# Substitutions in a nanobody against a Microbispora acyl carrier protein

The target was an acyl carrier protein from Microbispora, possibly a single domain of it: MDVDALVERINDFIGRHAGHAPESIDTDIFEQGYVSSIFSVNILTWVEKTFGLEVLSEDLRIDNFRTVRSIADFIERKQAASATQ

The starting nanobody, numbered sequentially along its chain: QVQLVESGGGLVQAGGSLRLSCAASGYTFPIGAMGWYRQAPGKERELVAGISIIFGLTYYADSVKGRFTISRDNAKNTVYLQMNSLKPEDTAVYYCAAVLRSPDPTEYWGQGTQVTVSS

Predicted starting complex, target first:
């Protein structure tokens, strides 16, 4: 799935939870209050289920989940890794 | 059964401090996040402070920033809420909550501990 399509789906997910979409795809969704730190588990689970990904211990880095862009990039990288197997 | 046991509540004078503790047990999946909610009489329950264990992030409500600190003892799955510069409006029942890293995450709640701040 291309990055633009991923961004759109992630924006929809975050926006449904927060009541409005993040101001930009580079907005820190935790620091700006779009999601609580408690909701971090729900984001992880949604990514795994929606995209059929296995998120490993080494993938659990805030840099992969801090923004809509970083989540999209992470998903793309994981999908690319799955395709090469 | 998942159990969350709060302690450390009580009566304190305005300007004082309290430290709440919450110990988790009985979980079948690793704990992914923990936090503290509070509910004052006639008000809705609100998230006061939270910690994402999976990402190492903290959250604070604006009303407590700079006064409250959430922390965690990694060895014991215990979280603490250090509450400084307490105000009468901080008076509430404080509830610990946790979310497991499970396929269908749900929130688990403690019994609550009363914090009363007198002027």
């Amino acid at each position: 799935m291309d990055v633009d399509a991923l961004v759109e789906r992630i924006n929809d997910f975050i926006g449904r939870h927060a009541g409005h979409a993040p101001e930009s795809i580079d907005t820190d969704i935790f620091e700006q209050g779009y999601v609580s730190s408690i909701f971090s588990v729900n984001i992880l689970t949604w990514v795994e289920k929606t995209f059929g990904l296995e998120v490993l211990s080494e993938d659990l880095r805030i840099d992969n989940f801090r923004t809509v862009r970083s989540i999209a990039d992470f998903i793309e990288r994981k999908q690319a890794a799955s395709a090469t197997q | 059964q998942v159990q969350l046991v709060e302690s450390g509540g009580g009566l304190v004078q305005a300007g004082g401090s309290l430290r709440l503790s919450c110990a988790a047990s009985g979980y079948t999946f690793p704990i992914g996040a923990m936090g503290w909610y509070r509910q004052a009489p006639g008000k809705e329950r609100e998230l006061v402070a939270g910690i994402s264990i999976i990402f190492g992030l903290t959250y604070y409500a604006d009303s407590v920033k700079g006064r409250f600190t959430i922390s965690r003892d990694n060895a014991k799955n215990t979280v603490y809420l250090q509450m400084n510069s307490l105000k009468p409006e901080d008076t509430a029942v404080y509830y610990c909550a946790a979310v497991l890293r499970s396929p269908d995450p749900t929130e688990y709640w403690g019994q609550g501990t009363q914090v009363t701040v007198s002027s």

All structures and binding effects here were computed rather than measured, and the predictions may be mistaken.

## S52→T and I54→R

The first variant combined S52→T and I54→R in CDR2 and ranked far worse than the starting design. Originally, the binder's S52 had packed against target S37 and hydrogen-bonded to target S40, while I54 lay against target S40, V41 and L44. The variant had no reliable predicted pose. Threonine's extra methyl may have crowded the serines, or a charged arginine may have suited the largely nonpolar patch poorly.

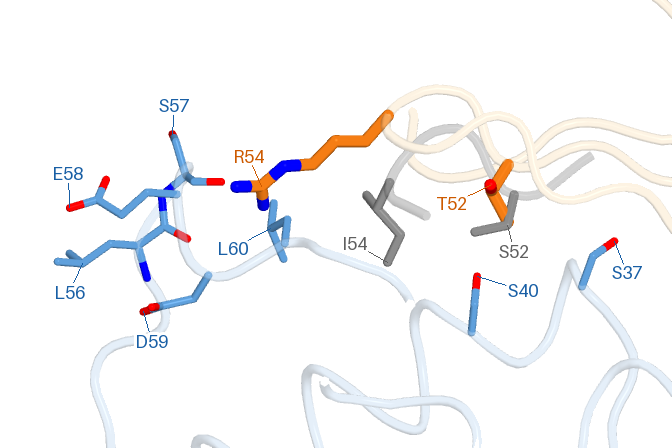
I54→R and S52→T laid onto the starting pose near target S37, S40 and L60, with old side chains in gray, new ones in orange and target residues in blue. Dashes in these pictures mark polar contacts in a single prediction; only those that persist from model to model count as bonds in the text.

## F55→L and L57→I

With F55→L and L57→I, also in CDR2, the nanobody ranked better and became the current lead. Leucine at 55 kept the phenylalanine's contacts with target F30, S40, L60 and F65, giving up I62. Isoleucine at 57 still covered target F30 and I62 and also reached S37. The pair may have fitted this hydrophobic patch more comfortably, though the variant could not separate their contributions.

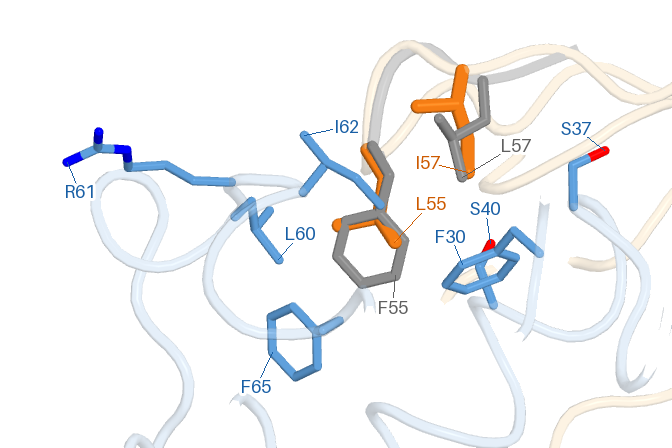
F55→L and L57→I among target F30, S37, S40, L60, I62 and F65.

## V99→D

V99→D in CDR3 ranked worse than the current lead. Aspartate touched target V41 as valine had, but the binder's P105 lost that residue, while its I54 gained target L60. A carboxylate held against a hydrocarbon side chain gives up water without finding a polar partner, which probably explained the drop.

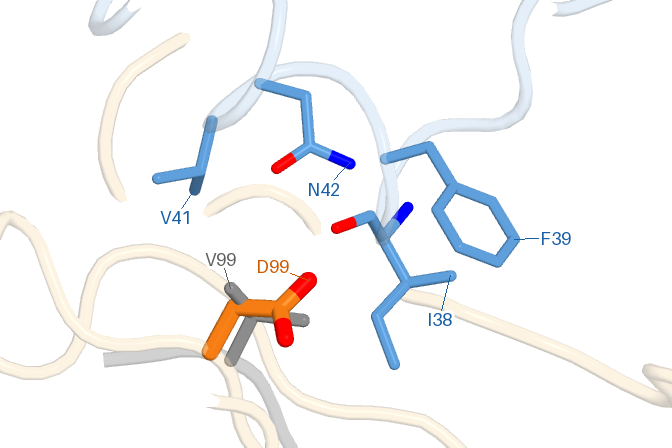
V99→D beside target I38, V41 and N42.

## A33→I

The CDR1 substitution A33→I ranked far worse. Alanine had rested against target I38, and with isoleucine the complex could no longer be modelled with confidence. Although both side chains are nonpolar, the space there apparently fitted a methyl group and little more.

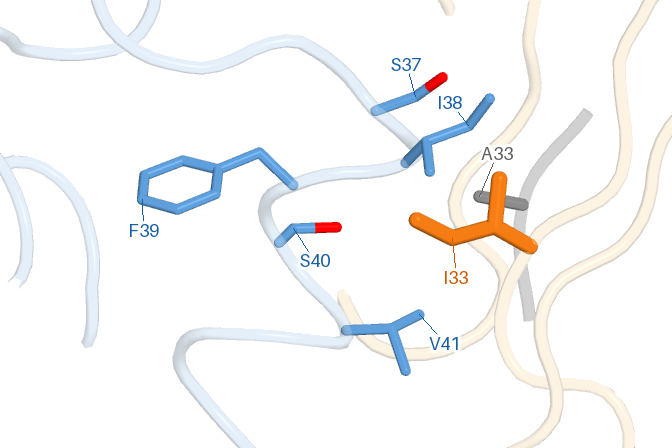
A33→I near target S37, I38 and V41.

## L55→F and P105→A

Pairing L55→F in CDR2 with P105→A in CDR3 left the ranking about unchanged. The restored phenylalanine kept the leucine's contacts and regained target I62. Alanine at 105 held on to target V41 but traded T45 for N42, and the binder's D104 formed a salt bridge with target K49. The extra interactions brought no net benefit, so the current lead stayed.

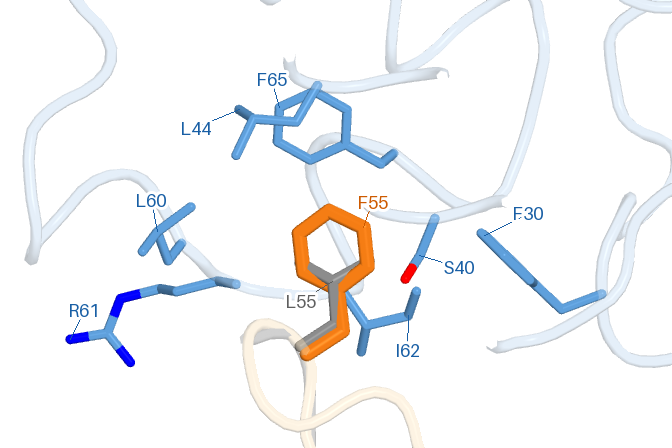
L55→F against target F30, S40, L60, I62 and F65.

## P105→R

A variant carrying only P105→R also ranked about level with the current lead. Proline had packed against target V41 and T45, whereas arginine leaned on target N42 and hydrogen-bonded to it. The binder's I54 also picked up target L60. The new polar contact may simply have offset the lost packing, and the substitution was not kept.

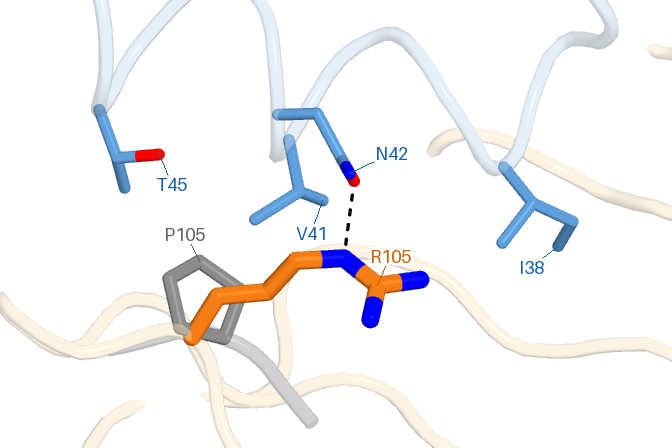
P105→R near target V41, N42 and T45.

## P30→R and S102→T

P30→R in CDR1 and S102→T in CDR3 together ranked better, and this variant became the current lead. Neither proline nor arginine at 30 made lasting contact with the target, and threonine at 102 only grazed target T45, as serine had. Elsewhere, the binder's I54 gained target L60 and its P105 gained target N42. An indirect effect on loop shape was possible, but the contacts did not reveal which substitution helped.

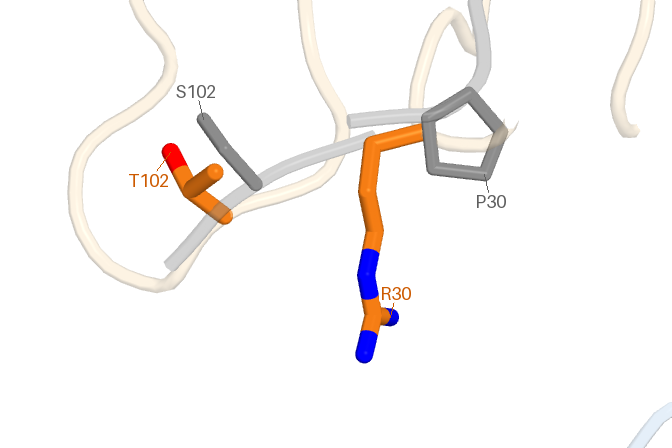
S102→T and P30→R, with no target residue close enough to be drawn.

## S52→L and I57→T

The CDR2 pair S52→L and I57→T ranked far worse and gave no trustworthy pose. Leucine added bulk and removed the hydroxyl at a position that had hydrogen-bonded to target S40. Threonine put a smaller, more polar side chain where isoleucine had covered target F30, S37 and I62. Either change could have disrupted the fit.

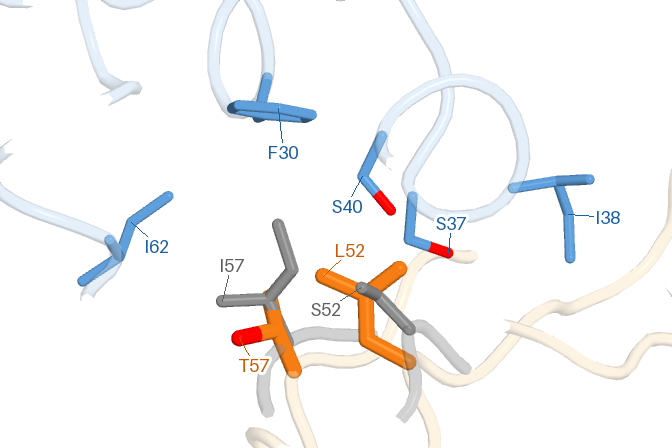
I57→T and S52→L laid onto the current lead's pose near target F30, S37, S40 and I62.

## G32→A

Adding a methyl group in CDR1 with G32→A made the design rank worse. Glycine had only brushed target V41, while alanine packed against it. The binder's I51 gained a backbone hydrogen bond to target S37, but its I54 lost target S40 and its P105 lost target N42. Filling this small gap may have nudged the other loops away from their partners.

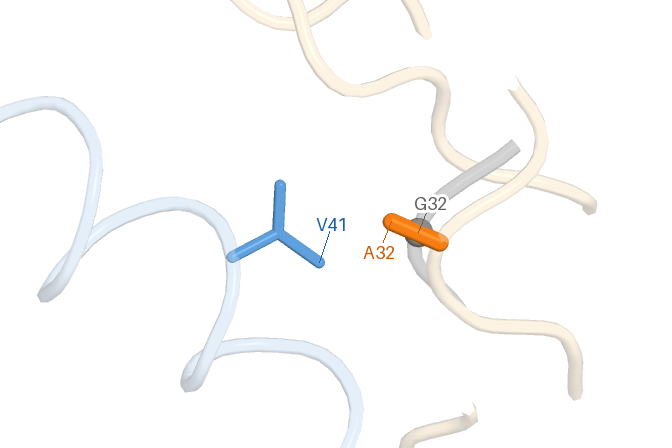
G32→A next to target V41.

## S52→T and T102→S

S52→T in CDR2, combined with T102→S in CDR3, ranked far worse, and no dependable pose emerged. The binder's T102 had scarcely met target T45, and earlier leads had tolerated serine there. That made position 52 the likelier cause. Threonine retains a hydroxyl, so the trouble was probably fitting its branch beside target S37 and S40.

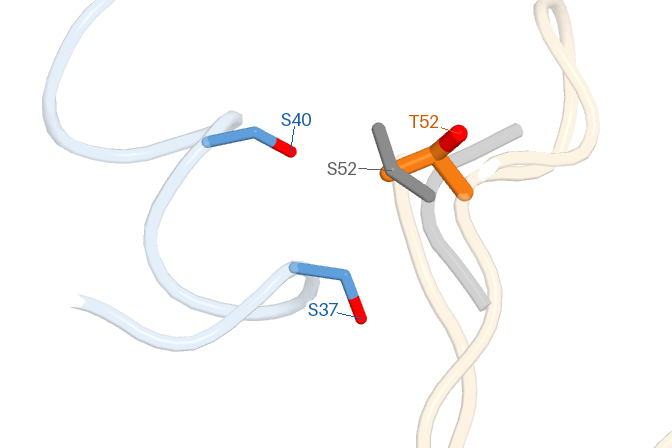
S52→T laid onto the current lead's pose beside target S37 and S40.

## S52→L and I57→L

The variant with S52→L and I57→L likewise ranked far worse. Its placement on the target was uncertain, leaving no new contacts to interpret. Leucine at 57 had packed against target F30 and I62 in the starting design, so suspicion again fell on losing the small, hydrogen-bonding serine at 52.

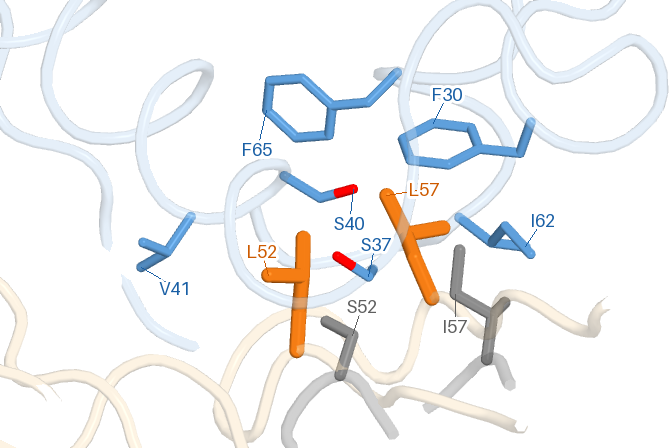
I57→L and S52→L near target F30, S37, S40 and I62.

## S52→T and V99→L

Combining S52→T with V99→L in CDR3 produced a variant that ranked far worse and had no convincing pose. Leucine kept a nonpolar side chain where valine had met target V41, though its different shape might have mattered. Every variant that replaced the binder's S52 had now fared this way, which strongly implicated that position even though it was never changed alone.

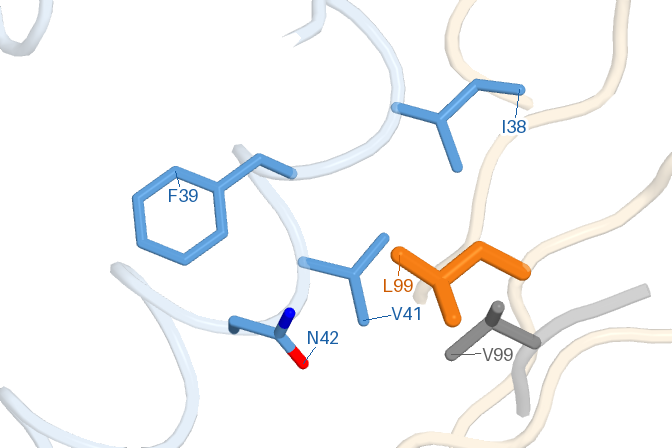
V99→L near target I38, V41 and N42.

## V99→I

V99→I ranked about the same as the current lead and was not carried forward. Isoleucine preserved the packing against target V41. Farther along CDR3, P103 lost its backbone hydrogen bond to target K49, and P105 lost target N42. Set beside the aspartate result, this suggested that position 99 needed nonpolar character but gained nothing from an extra carbon.

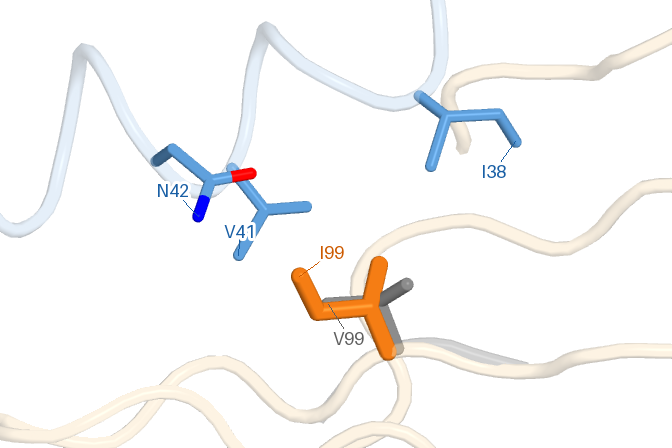
V99→I beside target I38, V41 and N42.

## G32→N and A33→M

Changing adjacent CDR1 residues, G32→N and A33→M, gave a far worse ranking. Glycine had sat at the edge of target V41 and alanine against target I38, but the variant could not be placed reliably. Enlarging either position alone had already hurt, so crowding was a plausible cause at one or both.

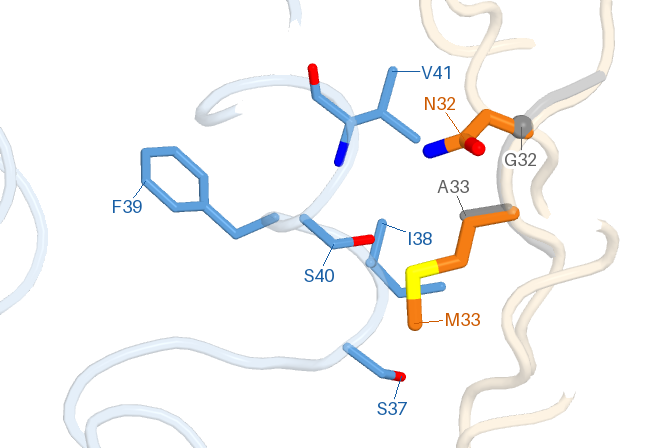
A33→M and G32→N laid onto the current lead's pose near target S37, I38 and V41.

## L55→F

On its own, L55→F ranked worse. The ring kept target S40, L60 and F65 and added R61 and I62, but it lost target F30, and the binder's I54 lost target L60. Reaching more of the surface evidently did not mean fitting it better. Leucine may have suited this patch because it left room for its CDR2 neighbors.

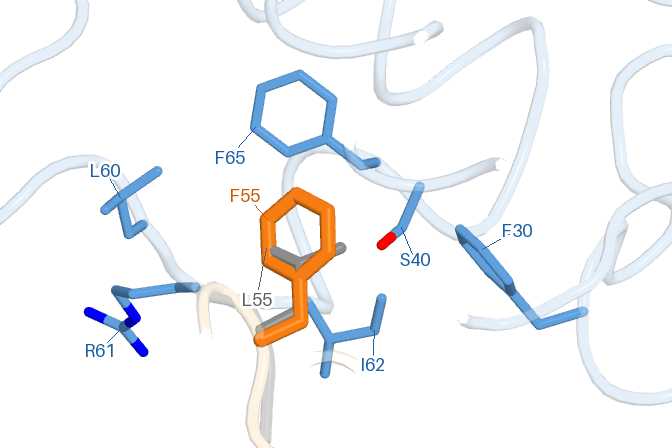
L55→F among target F30, S40, L60, R61, I62 and F65.

## G50→N

G50→N in CDR2 ranked far worse than the current lead. The glycine had formed a backbone hydrogen bond with target S37, and with asparagine no credible pose remained. Such a bond requires the main chain to come close to the target, and the added side chain probably obstructed that approach.

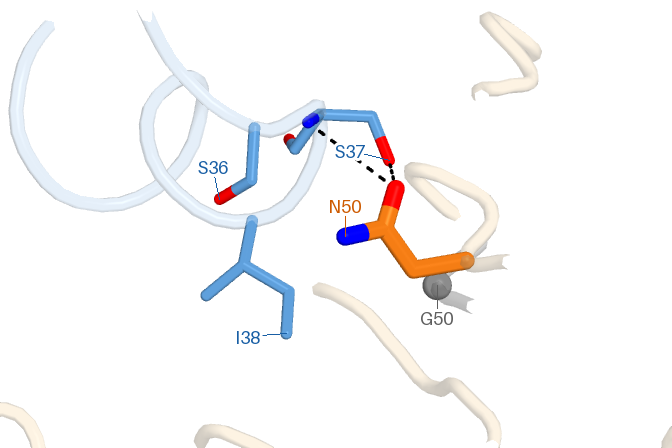
G50→N near target S36, S37 and I38.

## L100→K

With L100→K in CDR3, the ranking was far worse. Lysine, like leucine, made only glancing contact with target V41. The binder's I54 lost target S40 and L60, while its I51 gained a backbone hydrogen bond to target S37. These shifts did not readily explain so large a drop. Leucine may have supported the nanobody's own loop structure in a way that a charged residue could not.

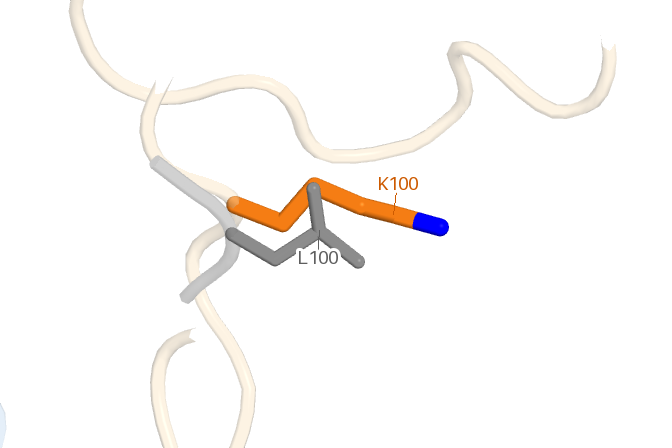
L100→K, with no target residue near enough to be drawn.

## P105→A

P105→A alone ranked better and became the current lead. Proline had touched target V41, N42 and T45, whereas alanine kept only N42. The gains came elsewhere in the binder: I51 formed a backbone hydrogen bond to target S37, Y59 packed against that same serine, and V99 reached target I38.

Losing the proline ring may have let the nanobody settle more closely, a benefit that bulky arginine had not offered. The earlier neutral pairing with L55→F could have reflected opposing effects, although it was made on a different lead.

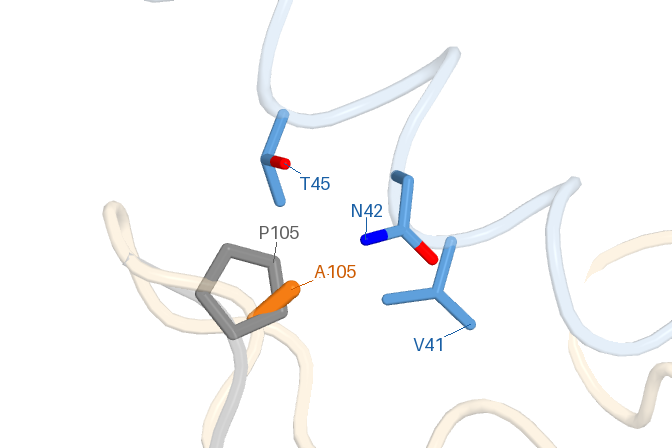
P105→A beside target V41, N42 and T45.

## The resulting design

That last variant was the best overall. It carried P30→R, F55→L, L57→I, S102→T and P105→A, ranked far better than the starting design, and had a confidently predicted interface.

Its sequence was: QVQLVESGGGLVQAGGSLRLSCAASGYTFRIGAMGWYRQAPGKERELVAGISIILGITYYADSVKGRFTISRDNAKNTVYLQMNSLKPEDTAVYYCAAVLRTPDATEYWGQGTQVTVSS

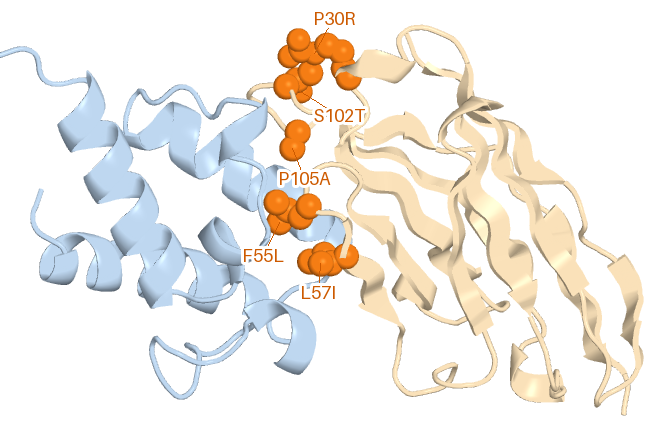
The whole final complex, with the target in pale blue, the binder in pale orange and side chains that differ from the start as orange spheres.

## What this target wants from a binder

The predictions favored small residues facing the target's helical stretch from S37 to V41. The binder's G50 and I51 made backbone hydrogen bonds to target S37, and its S52 hydrogen-bonded to target S40. Its A33 met target I38 alongside framework L47, with G32 close by. Every variant that enlarged position 32, 33, 50 or 52 ranked worse, usually by a wide margin.

Around that snug center, the models favored medium-sized aliphatic side chains. The binder's I54, L55 and I57 together covered target F30, V41, L44, L60, I62 and F65, and leucine was preferred to phenylalanine at 55. Valine or isoleucine at 99 suited target V41, while alanine did best at 105, next to target N42. Aspartate at 99 and lysine at 100 were both disfavored.

Charge found a place farther along the target's helix. In the final model, the binder's R101 packed against target L44, formed a salt bridge with target E48 and hydrogen-bonded to the backbone of target V55. The backbone of binder P103 bonded to target K49, though neither binder position was varied. Overall, the predictions favored keeping the center small and its surroundings nonpolar, and avoiding bulk that gained one contact at the expense of neighboring ones.